# A nanobody against a MarR-family regulator

The site on this target, a MarR-family DNA-binding transcriptional regulator from Actinomycetes, posed a problem of mixed chemistry. Its strands and loops placed charged arginine and glutamate side chains beside nonpolar proline, leucine and isoleucine. A binder had to cover the greasy groups while leaving the charges either paired or in contact with water.

Target sequence: MPAAKISQNTAPQSQPARSGPAQPRTQAGLASSLRIAVGRLNRRIRNQREDDALTLNQLSALGILERKGPLPVGELAACERIRPPSMTRIVSGLEELGLAVREPDLDDRRVINVRITEAGKARTAADRKRRDAWLTHKLRDLSPDERERLRAALPVLEKLAGL

Starting nanobody (VHH): QVQLVETGGGLVQPGGSLRLSCAASGFTFSSSYMGWARQVPGKGLEWVSYIGPDDYTKYQSSVKGRFTISRDNAKSTVYLQMNSLKPEDTAVYYCARFTVPRGATSGDDLEIYWGQGTQVTVSS

Predicted complex (target, then binder):
Amino acid sequence: MPAAKISQNTAPQSQPARSGPAQPRTQAGLASSLRIAVGRLNRRIRNQREDDALTLNQLSALGILERKGPLPVGELAACERIRPPSMTRIVSGLEELGLAVREPDLDDRRVINVRITEAGKARTAADRKRRDAWLTHKLRDLSPDERERLRAALPVLEKLAGL
Amino acid sequence: QVQLVETGGGLVQPGGSLRLSCAASGFTFSSSYMGWARQVPGKGLEWVSYIGPDDYTKYQSSVKGRFTISRDNAKSTVYLQMNSLKPEDTAVYYCARFTVPRGATSGDDLEIYWGQGTQVTVSS
Repeated sequence: MPAAKISQNTAPQSQPARSGPAQPRTQAGLASSLRIAVGRLNRRIRNQREDDALTLNQLSALGILERKGPLPVGELAACERIRPPSMTRIVSGLEELGLAVREPDLDDRRVINVRITEAGKARTAADRKRRDAWLTHKLRDLSPDERERLRAALPVLEKLAGL
Repeated sequence: QVQLVETGGGLVQPGGSLRLSCAASGFTFSSSYMGWARQVPGKGLEWVSYIGPDDYTKYQSSVKGRFTISRDNAKSTVYLQMNSLKPEDTAVYYCARFTVPRGATSGDDLEIYWGQGTQVTVSS
């Protein structure tokens, strides 16, 4: 019978800010911890899926088309840093679902662009709402101080992500 | 068989307006891409505008804001309203019906049917 005790560190108390190191002291340690923390949070957000959910690559492609407008498959693939044949398969799947279409470019007749449809926009909006609702609920589990620290960190995270 | 018949061409002064019509038959109009292309004297054929089954429209940059494409599925007719016409708009205008095959990567993959054309002349 071990243990009467795992020595817990303490009663919950009205804590001053915990200035202690939840954060590593070196740049290399910060990088490792940040990669792990961001990866875990991202996985939890993504796990808010429905049956028949789009793949992550399909959602990402639709998001780019919504933000940037119609693009050739090659440019869309470059945005995602994947090979064009892989993007061709993603686009074909989106076409089968009615979420994207291929259409000719009017200024260069040799170019075929991919465009998000209204159904595609609705599908990405619904997915965003579901993920945001989950995260909004989880943020309520945080203290006001913890939420404020996240707010302060957002510009830094955006800078690291290239905006 | 696919038939496309353009009407509404003619002579107009710069700044004037014309409305082209294209009566279509021989295919399911409401599910087709329809468009207009033009051949300017001494130049090749260029797209002007198209409209998809979902009423999404696209315009060549030189006509955007001046031309409006529309469709009437009940009459199987596509229209091109051309306002603020310029001498550079002088051309034979062709109605087109086309499809974009699955997996198309080039405009050469388009399956296009053309009308006979209607002349538009903009001159003072």

All structures and binding effects described here were computed, and none was measured in a laboratory. Residues are numbered sequentially along each chain, not by an antibody scheme.

## CDR3 and its surroundings

The first mutant combined V100Y and S106F in CDR3. Binder Val100 had rested against target Arg102, while Ser106 had grazed target Arg110 and Ile112. The pair was predicted to bind more weakly than the starting design and was dropped. The mutant could not be placed reliably on the target, so crowding by the new rings was only a guess, and neither swap could be blamed alone.

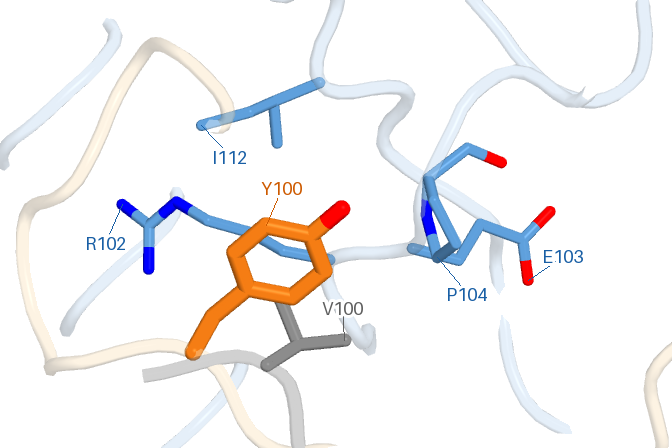
V100Y beside target Arg102, Glu103, Pro104 and Ile112, with the old side chain in gray, the new one in orange and target residues in blue. Here and below, any dashes link polar atoms that lie close in one sampled model; a bond that most other predictions lack is treated as absent in the text.

A104S added a hydroxyl to a CDR3 alanine that had lightly touched target Arg102 and Ile112. Predicted binding was essentially unchanged, and alanine stayed. The serine's backbone hydrogen-bonded to target Arg102 and binder Val100 reached target Ile112, but binder Gly107 lost its backbone hydrogen bond with target Arg109. The gains and the loss may have cancelled.

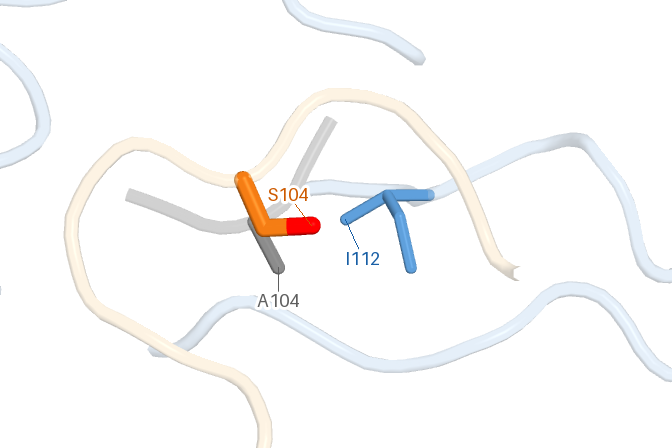
A104S next to target Ile112.

G52A in CDR2 came together with I112Y in CDR3, at binder positions that had made no lasting contact with the target. This mutant was predicted to bind far more tightly and became the current lead. Ala52 brushed target Glu103 and Arg115, and Tyr112 brushed target Pro104 and Arg109. Elsewhere, binder Arg102 and Gly103 engaged target Glu95 and binder Asp108 met target Arg110, although binder Tyr50 came off target Pro104. Such light direct contacts suggested an indirect benefit through loop shape, which could not be assigned to either swap.

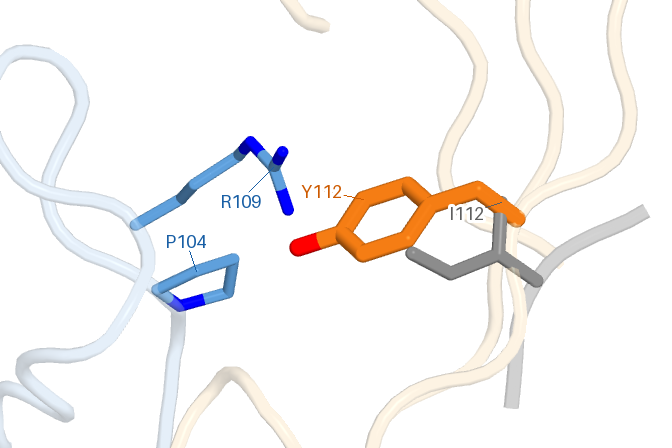
I112Y near target Pro104 and Arg109.

## The target stretch from Glu103 to Asp107

K58N shortened and neutralized a CDR2 lysine that had lain against target Leu106. The mutant was predicted to bind more tightly, and the swap was carried forward. Asn58 kept the leucine contact, binder Tyr50 returned to target Pro104, and the backbone of framework Ser61 hydrogen-bonded to target Asp107. Binder Arg102 and Asp108 gave up their packing on target Glu95 and Arg110, respectively. A shorter side chain may have let this edge of the nanobody settle closer.

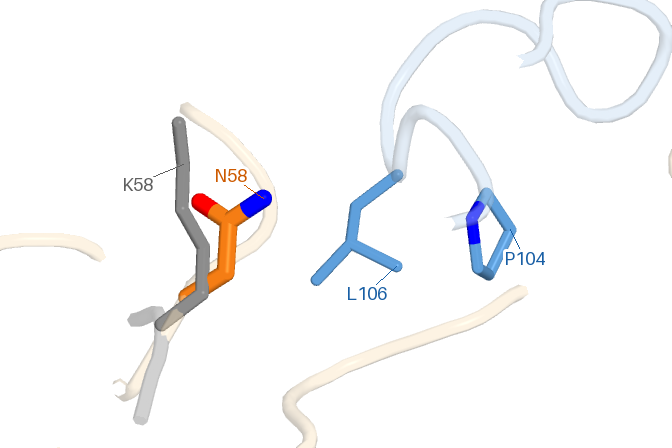
K58N with target Pro104 and Leu106.

Phe98 in CDR3 had packed against target Pro104, and F98V replaced its ring with a small branched group. Weaker binding was predicted, so the current lead stood. Valine scarcely reached the proline. Binder Tyr33 and Ala104 found new contacts, but those just gained by Tyr50 and Ser61 disappeared. Aromatic faces pack well on proline rings, and valine probably could not supply that surface.

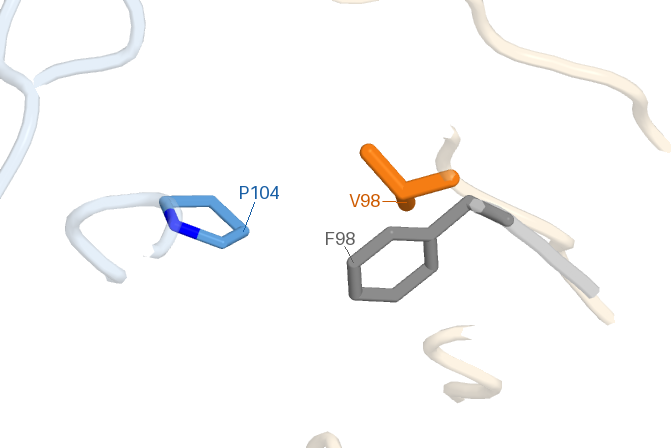
F98V beside target Pro104.

The next mutant paired Y33F in CDR1 with S106T in CDR3. Tyr33 had both packed against and hydrogen-bonded to target Glu103, while Ser106 had skimmed target Arg109, Arg110 and Ile112. It was predicted to bind more weakly and was set aside. Phe33 kept the packing without the hydrogen bond, Thr106 remained peripheral, and binder Ser61 lost its backbone bond to target Asp107. Depriving the glutamate of a hydroxyl partner was a plausible cause, though neither swap was tested alone.

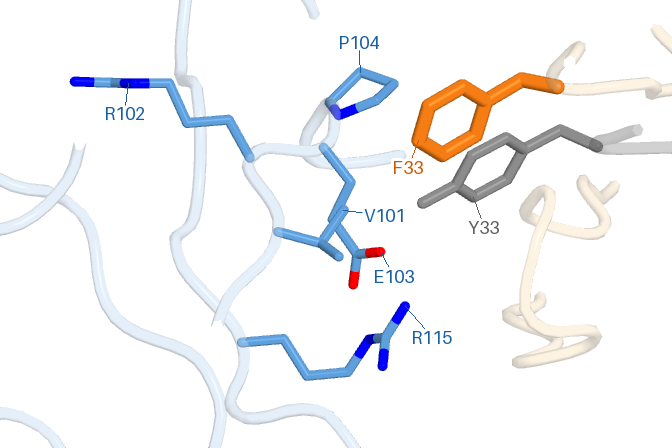
Y33F among target Val101, Arg102, Glu103, Pro104 and Arg115.

N58D put a negative charge where the binder's asparagine had touched target Leu106. The mutant was predicted to bind about as tightly as the current lead, which kept Asn58. Aspartate lay against the same leucine, suggesting that size mattered more here than the choice of amide or acid.

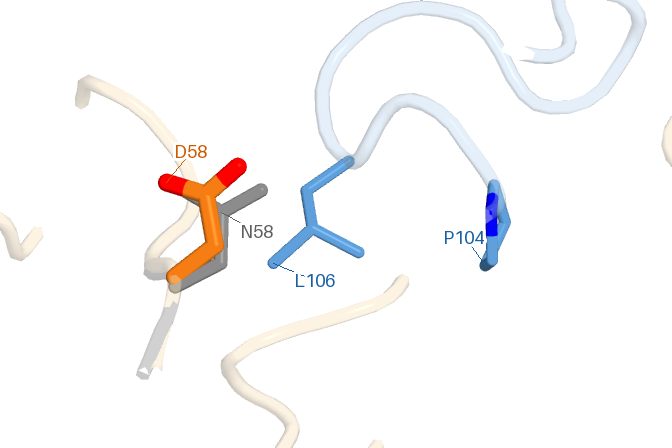
N58D near target Pro104 and Leu106.

## CDR2 and target Arg115

Binder Asp54 had formed a salt bridge with target Arg115, and D54W exchanged it for a bulky, neutral indole. This mutant was predicted to bind far more weakly and was discarded. No dependable model of its complex emerged. Loss of the charge pair was a likely reason, perhaps compounded by bulk.

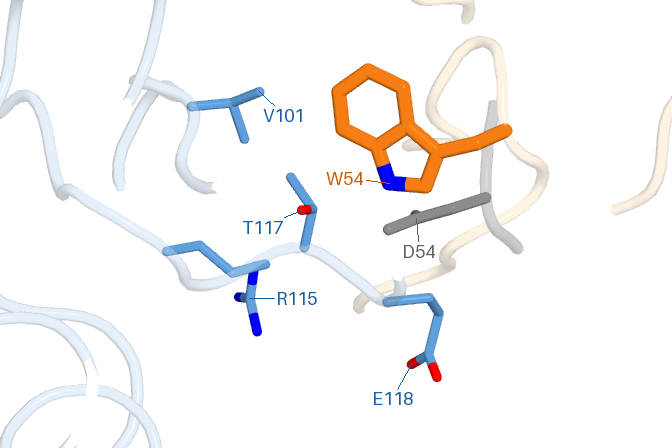
D54W with target Val101, Arg115, Thr117 and Glu118.

A52G and D54G together removed the binder's methyl group that had grazed target Glu103 and Arg115 and the carboxylate that had paired with Arg115. Predicted binding was much weaker, and neither swap was kept. The glycines made no steady contact, although binder Tyr50 gained a hydrogen bond to the backbone of target Pro104 and Tyr56 packed against target Glu103. Both mutants lacking Asp54 thus fared badly, which pointed to the salt bridge, but reverting Ala52 or loosening the loop could also have contributed.

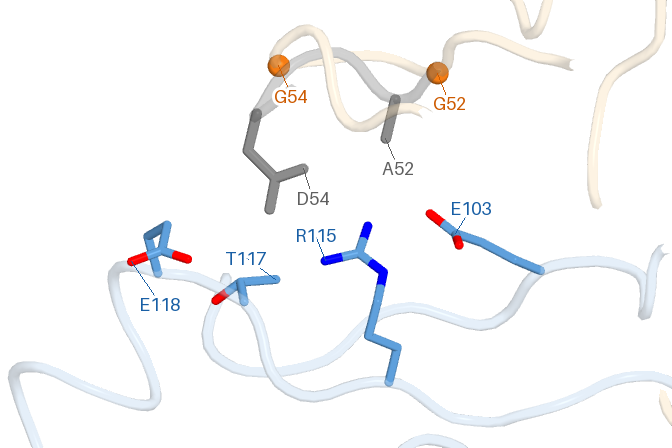
A52G and D54G near target Glu103, Arg115, Thr117 and Glu118.

## CDR3 along the target's helix, strands and loop

G103Y placed a ring at a CDR3 glycine that had only just reached target Glu95 and Arg102. The mutant was predicted to bind more weakly, so glycine remained. The tyrosine packed against target Ser92, a contact that did not explain the decline. The loop may have needed a backbone shape that glycine adopts more easily.

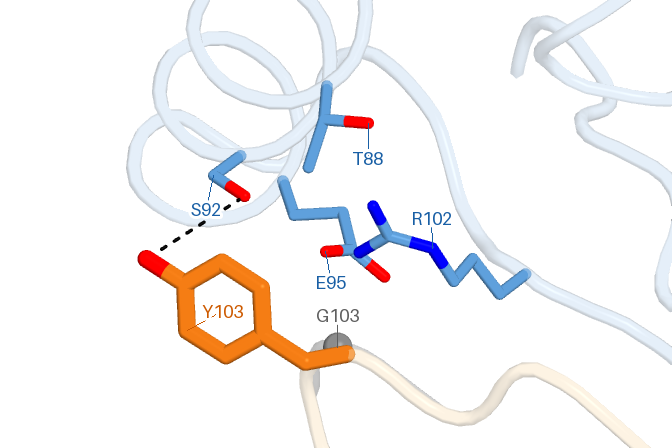
G103Y beside target Thr88, Ser92, Glu95 and Arg102.

Y112V trimmed binder Tyr112, which in the current lead had no persistent contact with the target. Tighter binding was predicted, and this mutant took over as the current lead. Valine made no steady contact either, but binder Ala104 now packed against target Ile112. The effect was presumably indirect, perhaps through the way CDR3 sat on the body of the nanobody.

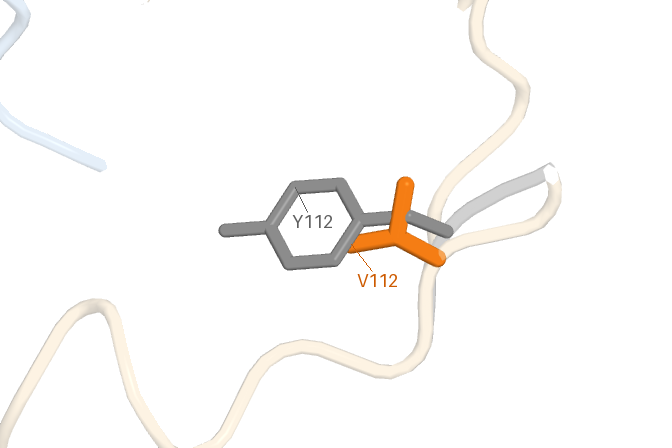
Y112V, with no target residue near enough to be drawn.

S106N lengthened the CDR3 serine that had skirted target Arg109, Arg110 and Ile112. It made no appreciable difference to predicted binding and was not adopted. Asparagine rested against target Arg110, so a modest polar group fitted here, but the added contact seemed to be worth little.

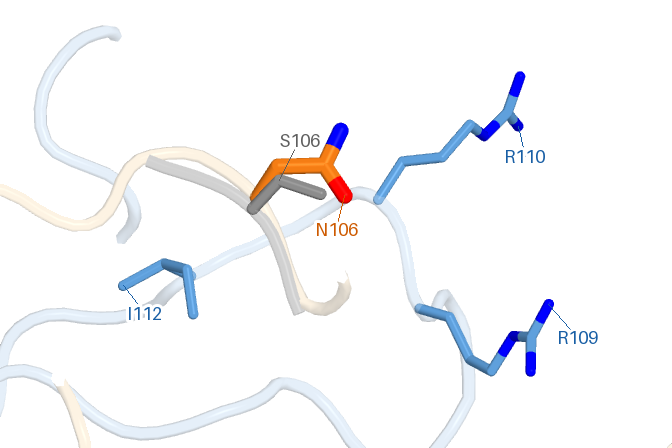
S106N with target Arg109, Arg110 and Ile112.

F98L substituted leucine for the binder phenylalanine that had covered target Pro104. The mutant was predicted to bind more weakly, and Phe98 was retained. Leucine made only glancing contact with the proline, and binder Ala104 slipped off target Ile112. Together with the valine result, this suggested that a nonpolar group was not enough without the ring's reach and flat face.

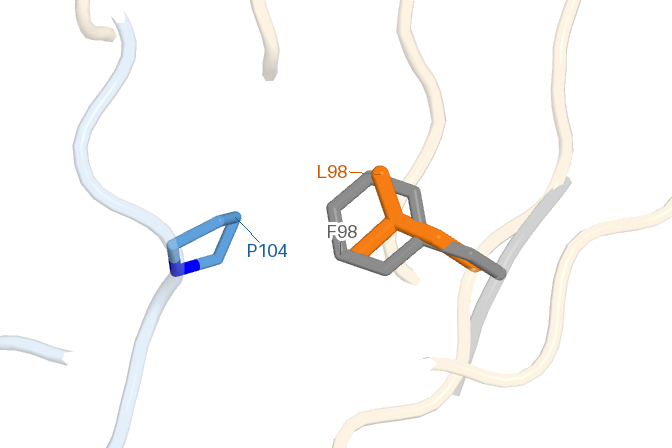
F98L next to target Pro104.

## Contacts around target Arg115 and Leu106

Y56Q in CDR2 was combined with S106Y in CDR3. Tyr56 had leaned on target Arg115, and Ser106 had lightly met target Arg109, Arg110 and Ile112. The combination was predicted to bind far more weakly and was dropped. Gln56 still touched Arg115, Tyr106 only brushed Arg110 and Ile112, and binder Gly107 shifted its backbone hydrogen bond from target Arg109 to Arg110. Binder Ala104 also lost its packing on target Ile112. Glutamine may have been a poorer partner for arginine than an aromatic ring, or the new tyrosine may have displaced CDR3; the two effects could not be separated.

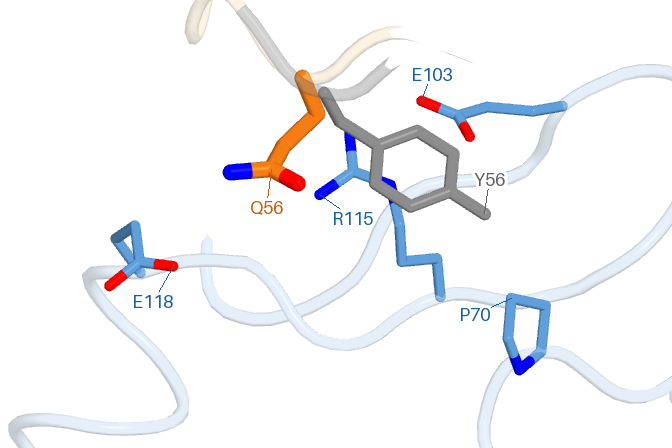
Y56Q among target Pro70, Glu103, Arg115 and Glu118.

N58S shrank the CDR2 asparagine that had sat against target Leu106. Predicted binding held about level, and the current lead was kept. Serine hardly reached the leucine, implying that close packing from this position was dispensable.

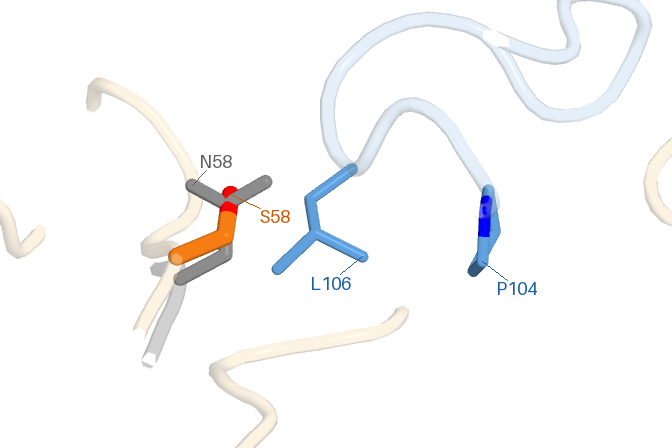
N58S beside target Pro104 and Leu106.

## The whole interface

The best design was the lead established by Y112V. It differed from the start by G52A, K58N and I112V and was predicted to bind far more tightly, with moderate confidence in the modelled interface.

Final sequence: QVQLVETGGGLVQPGGSLRLSCAASGFTFSSSYMGWARQVPGKGLEWVSYIAPDDYTNYQSSVKGRFTISRDNAKSTVYLQMNSLKPEDTAVYYCARFTVPRGATSGDDLEVYWGQGTQVTVSS

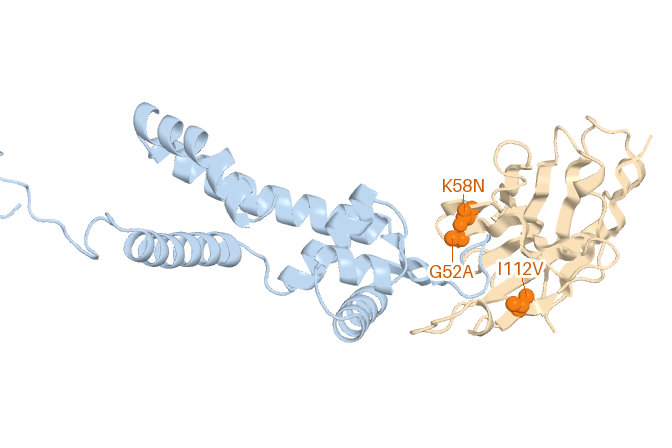
The final complex, with the target in pale blue, the binder in pale orange and side chains that differ from the start as orange spheres.

The predictions favored a binder that covered the target's nonpolar residues and paired its neighboring charges. Binder Phe98, Tyr50 and Leu110 gathered on target Pro104, while Trp47, Tyr50 and Asn58 met target Leu106. Binder Tyr33 and Tyr50 hydrogen-bonded to target Glu103, and acidic Asp54 and aromatic Tyr56 held target Arg115. Single swaps supported the ring at 98 and the acid at 54, whereas the case for Tyr33, Ala52 and Tyr56 rested on paired swaps.

Around that core, the predictions favored a short polar residue over lysine at binder position 58, glycine over tyrosine at 103, and valine over tyrosine at 112. They argued against removing the Asp54 charge or making position 98 aliphatic. Added rings at binder positions 100 and 106 also appeared only in mutants with weaker predicted binding, although neither was tested alone.